# Designing a nanobody against a DUF1902 protein

An arginine on one of the target's helices lies where the CDR1 and CDR3 loops of the starting nanobody meet. Around it are lysines, further arginines and a hydrophobic patch. The target is a DUF1902 domain-containing protein from Gammaproteobacteria, possibly a single domain of it. Every structure and binding effect described here is calculated, not measured.

Target sequence: MKKTFNLDHPKIKVPRVVDSVKHEIRKFLKKERKKPLPSDTKYWGFDCRCGQSEEAAAVVELPLLMETIDDLVANNVMTIYVEITAKAVKVEDSPR

Starting nanobody: EVQLVESGGGTVQPGGSLRLSCEVSGTTYDIERMGWDRQAPGKQRELVATINSDGSTNYADSVKGRFAISRDKDKNTVYLEMNNLKPEDTAVYYCDVLTVNWERLKQTYSWGQGTQVTVSS

The two are predicted to dock like this:
């Protein structure tokens, strides 16, 4: 996923638009997790970038992505770029 | 803590059959995928079969048509039916599971201690 979300909607309050953004992210991740694994891969991991634009986006850990979005909203950022790239997590890369 | 209890390994003749079982406990998060890997002596660990939460399955080319993965909906238990076993199927077989905490988008990958399958000519 490489997508810019506009939170400024003429009829929908910002918190509701943010909920919609988060739902779209969850739906994308669920779809990507179902993709067939290469033979040397344990699971699909994800590299994330998030910021007010593609150019300003910083690397963020997946478990921190939703909090990062909330922080941008709290600082009155009305456009949010989200980048999520699937990566193969191999035997040597496993946290266990 | 997630716990996986594997059973069903053993020694069989070529052409024989085995059924592996793995019971998963100790988690309240969604189980997104269960599966089986194997590692033969001197070789890399390789994927054998997976089953997703929607019931869709995937197999390594080397086992297609001979192995079948399934899941018990009432239990967190995954099975591997292994038929027409060959000496090259000799390996330690590991059950694994991917769980997801959707509140934080946290993935947790866990695997068992493995069960030995030996196909001796």

That arginine is target R33, not to be confused with the binder's own R33. Numbering runs sequentially along each chain, without an antibody scheme. Mutations are always in the binder, and each variant is compared with the template, the best design so far.

1. Q: Binder R33 in CDR1 hydrogen-bonds to the backbone of target R33 and K42 and touches L37. In CDR3, Y109 rests against target K42 and Y43, while S110 has no steady partner. What does R33V/Y109S/S110N do?

A: Predicted binding is reduced. V33 and S109 only graze the target, and binder E32 and D54 lose their salt bridges. Shrinking two contacting side chains probably leaves gaps, though their effects cannot be separated here.

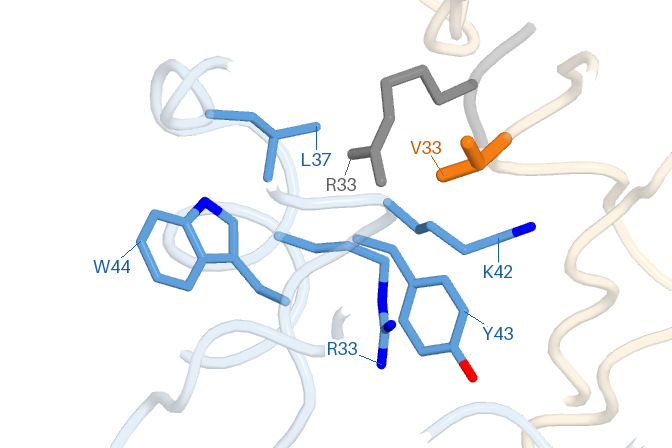
R33V is shown near target R33, L37, K42 and Y43, with the old side chain gray, the new one orange and target residues blue. Here and below, any dashes link polar atoms that lie close in one sampled model; the description keeps to bonds found in a majority of the models.

2. Q: In CDR3, W102 lies against target R26 and K30. Q107 hydrogen-bonds to target R33 and the W44 backbone and touches F46. How does W102G/Q107E/Y109L fare?

A: The calculation strongly disfavors it and finds no reliable pose, so new contacts cannot be read. Losing two aromatic rings and the glutamine's hydrogen-bond donor may be too much at once.

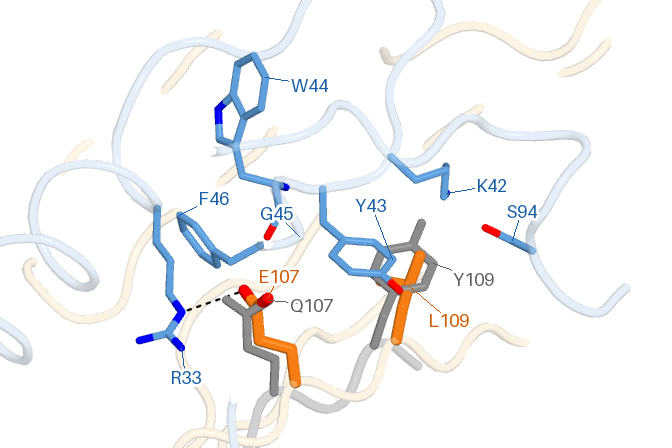
Q107E and Y109L are shown with target R33, K42, Y43, W44 and F46.

3. Q: In CDR2, T50 brushes target L37 and D54 forms a salt bridge with target K34. What follows from T50A/D54E/S110Y?

A: Predicted affinity falls. E54 keeps the salt bridge, while A50 and Y110 make no steady contact. Binder R33 loses its bond to the target R33 backbone and E32 its bridge to target K30, so a small shift in pose may be responsible.

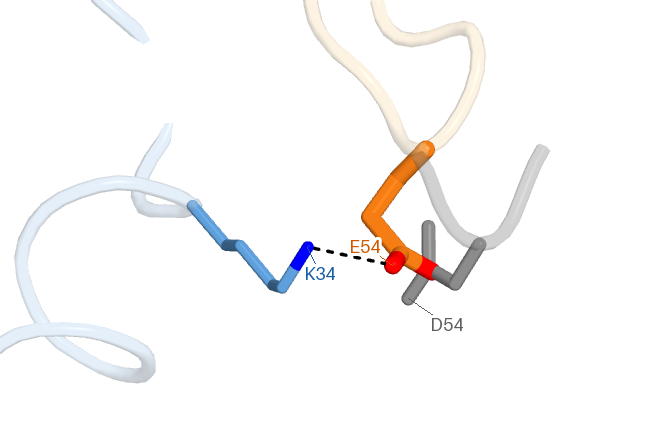
D54E is shown beside target K34.

4. Q: W102 covers target R26 and K30, whereas its CDR3 neighbors E103 and K106 touch nothing steadily. What happens with W102E/E103W/K106I?

A: Predicted binding is improved, and this variant becomes the template. E102 forms a salt bridge with target K30, W103 lies along R26, and both bond to R26 through their backbones. I106 reaches target P63. The loop seems better matched to this basic, partly hydrophobic surface, but no single mutation can take the credit.

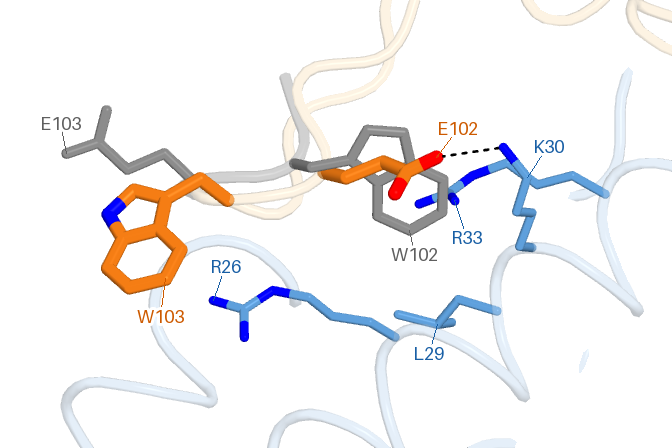
W102E and E103W are shown with target R26, L29, K30 and R33.

5. Q: E32 in CDR1 pairs with target K30 and touches target R33, S53 in CDR2 skims target K34, and N101 in CDR3 has no steady contact. What comes of E32D/S53D/N101D?

A: Predicted binding is essentially unchanged, so the template stays. D32 pairs with target R33 and D53 with K34, but E102 switches from target K30 to R33, and N52 loses its bond to the K34 backbone. Gains and losses appear to cancel.

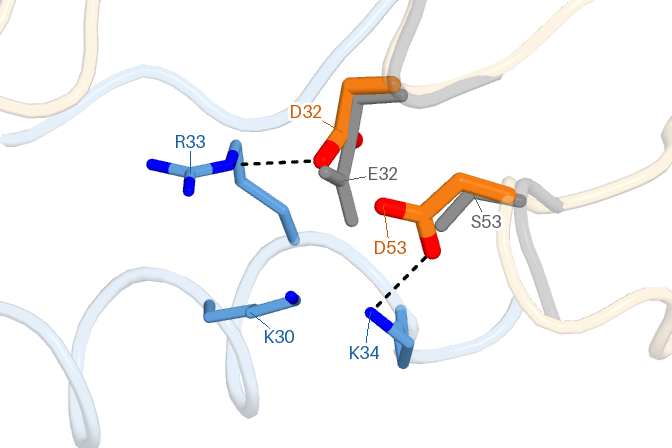
E32D and S53D are shown with target K30, R33 and K34.

6. Q: In this template, binder R33 bonds to the backbone of target R33 and K35 and touches L37. What does R33V do alone?

A: Predicted affinity rises, and the mutation is carried forward. V33 keeps the L37 contact, and binder framework residue D37 gains salt bridges with target K42 and R96. Removing a positive charge from beside a basic surface plausibly lets the binder settle differently. The loss in variant 1 may therefore reflect the accompanying mutations, although that template differed.

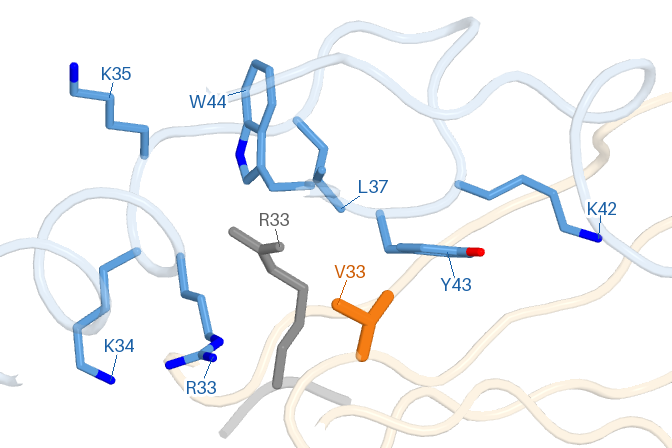
R33V is shown with target R33, K34, K35, L37 and K42.

7. Q: E32 now touches target R33, E102 touches target K30, and Q107 still links target R33, W44 and F46. Where does E32S/E102T/Q107Y lead?

A: Predicted binding is much weaker. S32 and T102 hardly reach the target. Y107 bonds to target R33 and contacts F46 and L62, but lacks the bond to the W44 backbone. That loss, the removal of two acids, or both could explain the result.

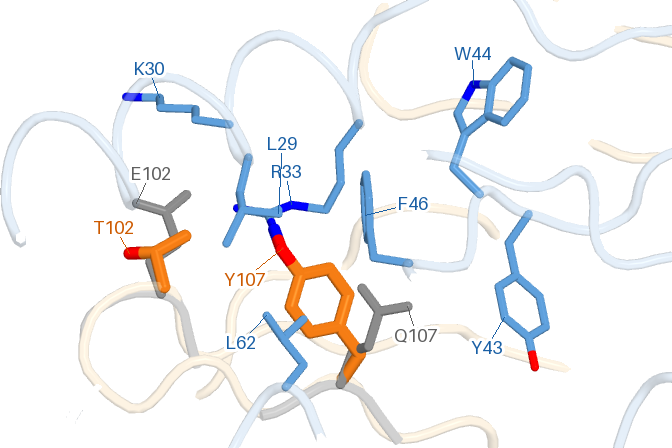
Q107Y and E102T are shown with target K30, R33, W44, F46 and L62.

8. Q: N52 in CDR2 lightly touches target R33, K35 and L37. L105 in CDR3 sits among target L29, L62, L65 and M66, close to where Q107 meets F46. What about N52L/L105M/Q107W?

A: Predicted affinity falls sharply. L52 meets target L37, M105 retains only L62 and M66, and W107 contacts R33, F46 and L62 without either of the glutamine's hydrogen bonds. Added bulk seems a poor substitute for those bonds.

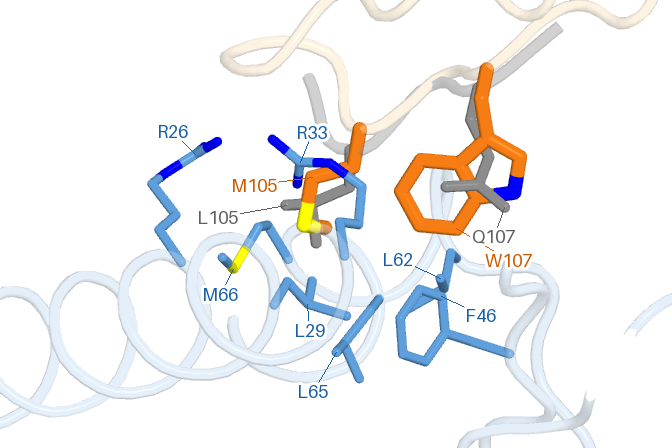
L105M and Q107W are shown with target L29, R33, F46, L62, L65 and M66.

9. Q: V100 in CDR3 leans on target R33, which Q107 also holds and N52 only brushes. How is N52W/V100Q/Q107E judged?

A: It is strongly disfavored by the calculation, with no trustworthy pose, as in the other variant containing Q107E. Glutamate may look suited to an arginine, but it cannot donate a hydrogen bond to a backbone carbonyl. That is a possible cause, though the other mutations may contribute.

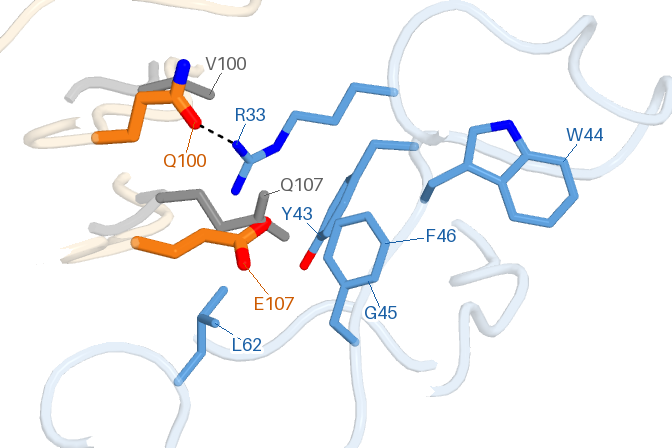
Q107E and V100Q are shown with target R33, Y43, W44 and F46.

10. Q: S53 hydrogen-bonds to target K34, and L105 occupies the hydrophobic patch. Y109 bonds to target K42 and also contacts Y43, S94 and P95. What is the effect of S53N/L105M/Y109H?

A: Predicted binding is weaker. M105 keeps all the leucine's partners, but N53 loses contact and H109 holds only target Y43. Binder D37 also loses target R96. The smaller ring at 109 may support this edge of the interface less well.

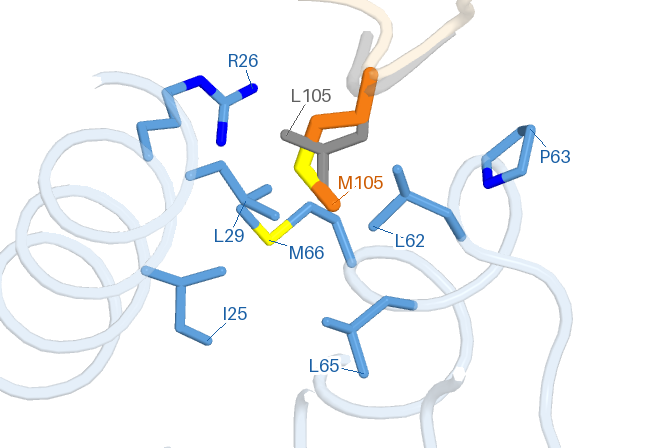
L105M is shown with target R26, L29, L62, L65 and M66.

11. Q: In the current template, D30 in CDR1, D54 in CDR2 and N101 in CDR3 all lack steady contacts. What does D30P/D54V/N101D bring?

A: Predicted binding is stronger, making this the new template. V54 rests against target K34, whose long aliphatic stem can suit a nonpolar partner, and N52 regains its bond to the K34 backbone. P30 and D101 remain out of contact, so the contacts cannot say what they contribute.

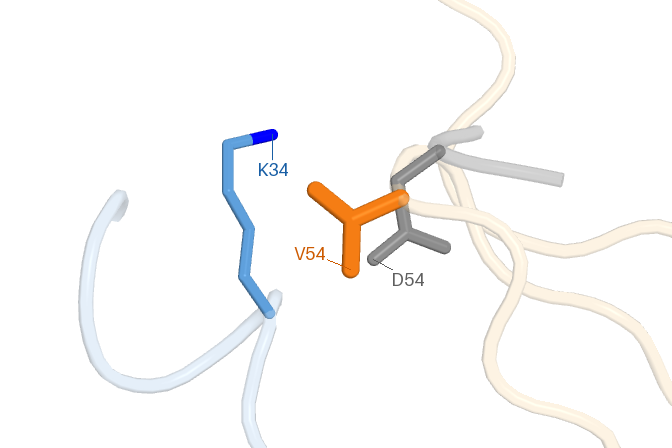
D54V is shown beside target K34.

12. Q: V54 touches target K34, L105 contacts target L29, L62 and M66, and Y109 engages target K42, Y43 and P95. How does V54P/L105R/Y109R compare?

A: Predicted binding is reduced. P54 still touches K34 and R105 still reaches the patch, but R105 lies near target R26 and R109 near target K42. Repulsion between like charges is a likely cause, along with the lost tyrosine contacts.

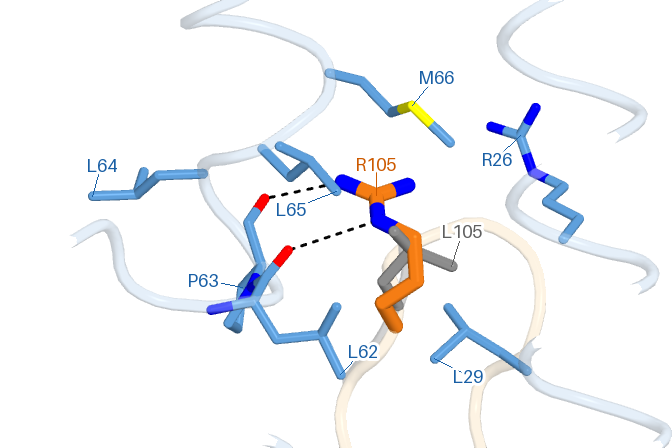
L105R is shown with target R26, L29, L62, P63 and M66.

13. Q: T50 skims target L37, T41 and K42, D96 in CDR3 forms a salt bridge with K42, and L105 sits in the patch. What results from T50A/D96Q/L105P?

A: Predicted affinity holds about level, and the template is kept. A50 skims the same residues, Q96 hydrogen-bonds to target K42, and P105 contacts target L29, L62 and M66. Each replacement apparently does enough of the old job.

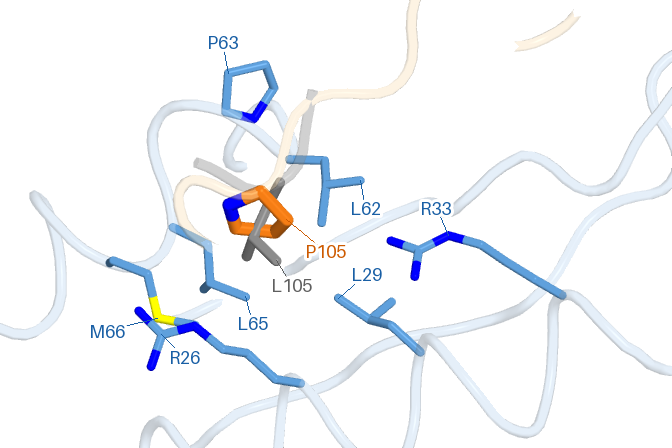
L105P is shown with target L29, L62, L65 and M66.

14. Q: I106 lies against target P63. What if I106K restores the original lysine?

A: Predicted binding is about the same, and I106 stays. K106 also touches P63, presumably through its aliphatic stem. This suggests that the gain in variant 4 owed more to positions 102 and 103.

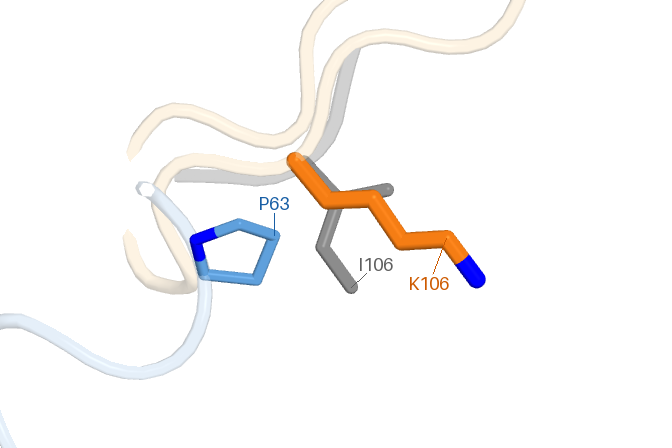
I106K is shown beside target P63.

15. Q: S56 in CDR2 just reaches target P36. What does S56Q change?

A: The calculation shows no clear preference, so the serine remains. Q56 makes fuller contact with P36, but an extra touch on this loop seems to be worth little.

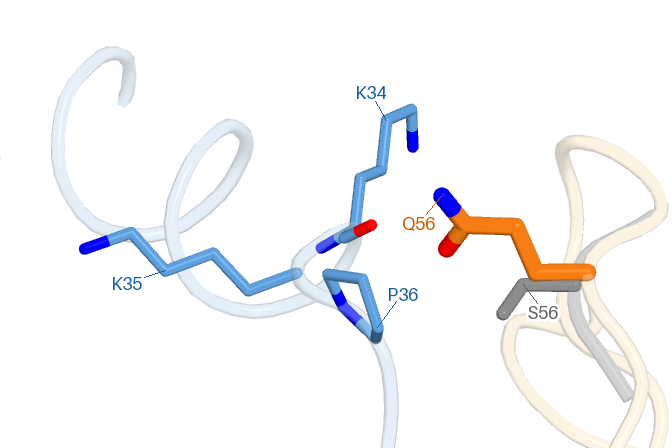
S56Q is shown with target K34, K35 and P36.

16. Q: E32 now touches target R33 and forms a salt bridge with K34. S56 grazes target P36, and R104 in CDR3 grazes target P63. What happens with E32G/S56N/R104G?

A: Predicted affinity drops steeply. N56 contacts P36 and the G104 backbone bonds to target R33, but G32 touches nothing steadily. Hydrogen bonds from S53 to target K34 and from W103 to target R26 also vanish. Besides the lost salt bridge, the glycines may loosen their loops.

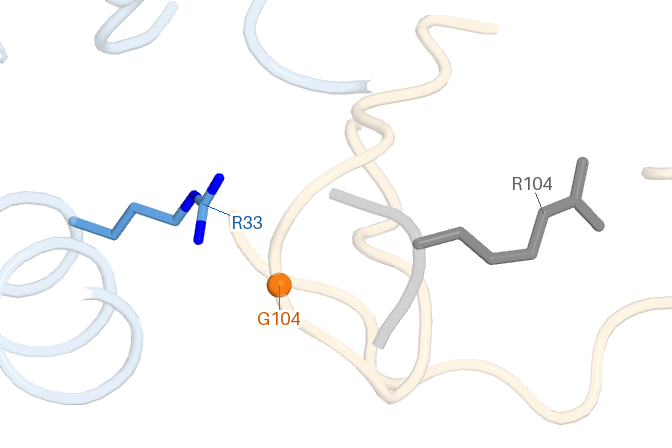
R104G is shown near target R33, with the old binder laid onto the new pose.

17. Q: D96 pairs with target K42, the E102 backbone bonds to target R26, and L105 meets target L29, L62 and M66. How does D96N/E102L/L105F fare?

A: The calculation disfavors it. L102 keeps the backbone bond and F105 adds contact with target R26, but N96 loses K42, which glutamine could still reach. Binder D37 loses target R96 as well. Removing two acids near a basic surface may outweigh the extra packing.

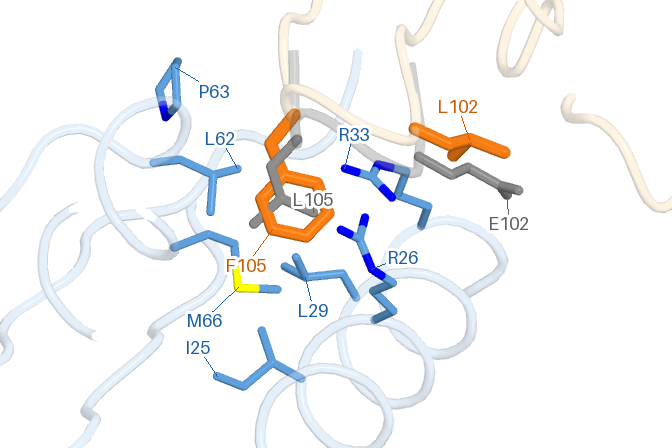
L105F and E102L are shown with target R26, L29, R33, L62 and M66.

The best design overall is variant 11, carrying D30P/R33V/D54V/N101D/W102E/E103W/K106I. Its predicted binding is far stronger than that of the starting nanobody, and its interface is modelled with confidence.

Final sequence: EVQLVESGGGTVQPGGSLRLSCEVSGTTYPIEVMGWDRQAPGKQRELVATINSVGSTNYADSVKGRFAISRDKDKNTVYLEMNNLKPEDTAVYYCDVLTVDEWRLIQTYSWGQGTQVTVSS

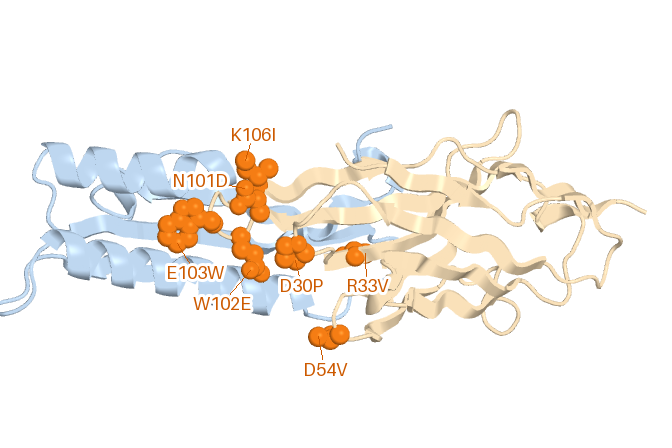
The final complex is shown with the target pale blue, the binder pale orange and the side chains that differ from the start as orange spheres.

## What the predictions favor

The predictions favor a CDR3 that combines hydrogen bonds with close packing. Glutamine at binder 107 links target R33, W44 and F46, and tyrosine at 109 covers target K42, Y43 and P95. Every variant replacing either is disfavored, though always alongside other mutations. Position 105 suits a compact nonpolar residue, leucine or proline, against target L29, L62 and M66. The E102/W103 pair is favored beside target R26.

Around the target's basic residues, the calculations favor keeping acids at binder 32 and 37, and an acid or glutamine at 96 to reach target K42. Valine at binder 33, against target L37, is the one substitution favored on its own. Valine also fits at 54 against target K34, while 56 and 106 tolerate the changes tried.

The choices to avoid, by these predictions, are arginine at binder 33, 105 or 109, glutamate or a large ring at 107, and trimming E32 to serine or glycine. Extra acids are not automatically rewarded, since a new salt bridge may simply replace an old one.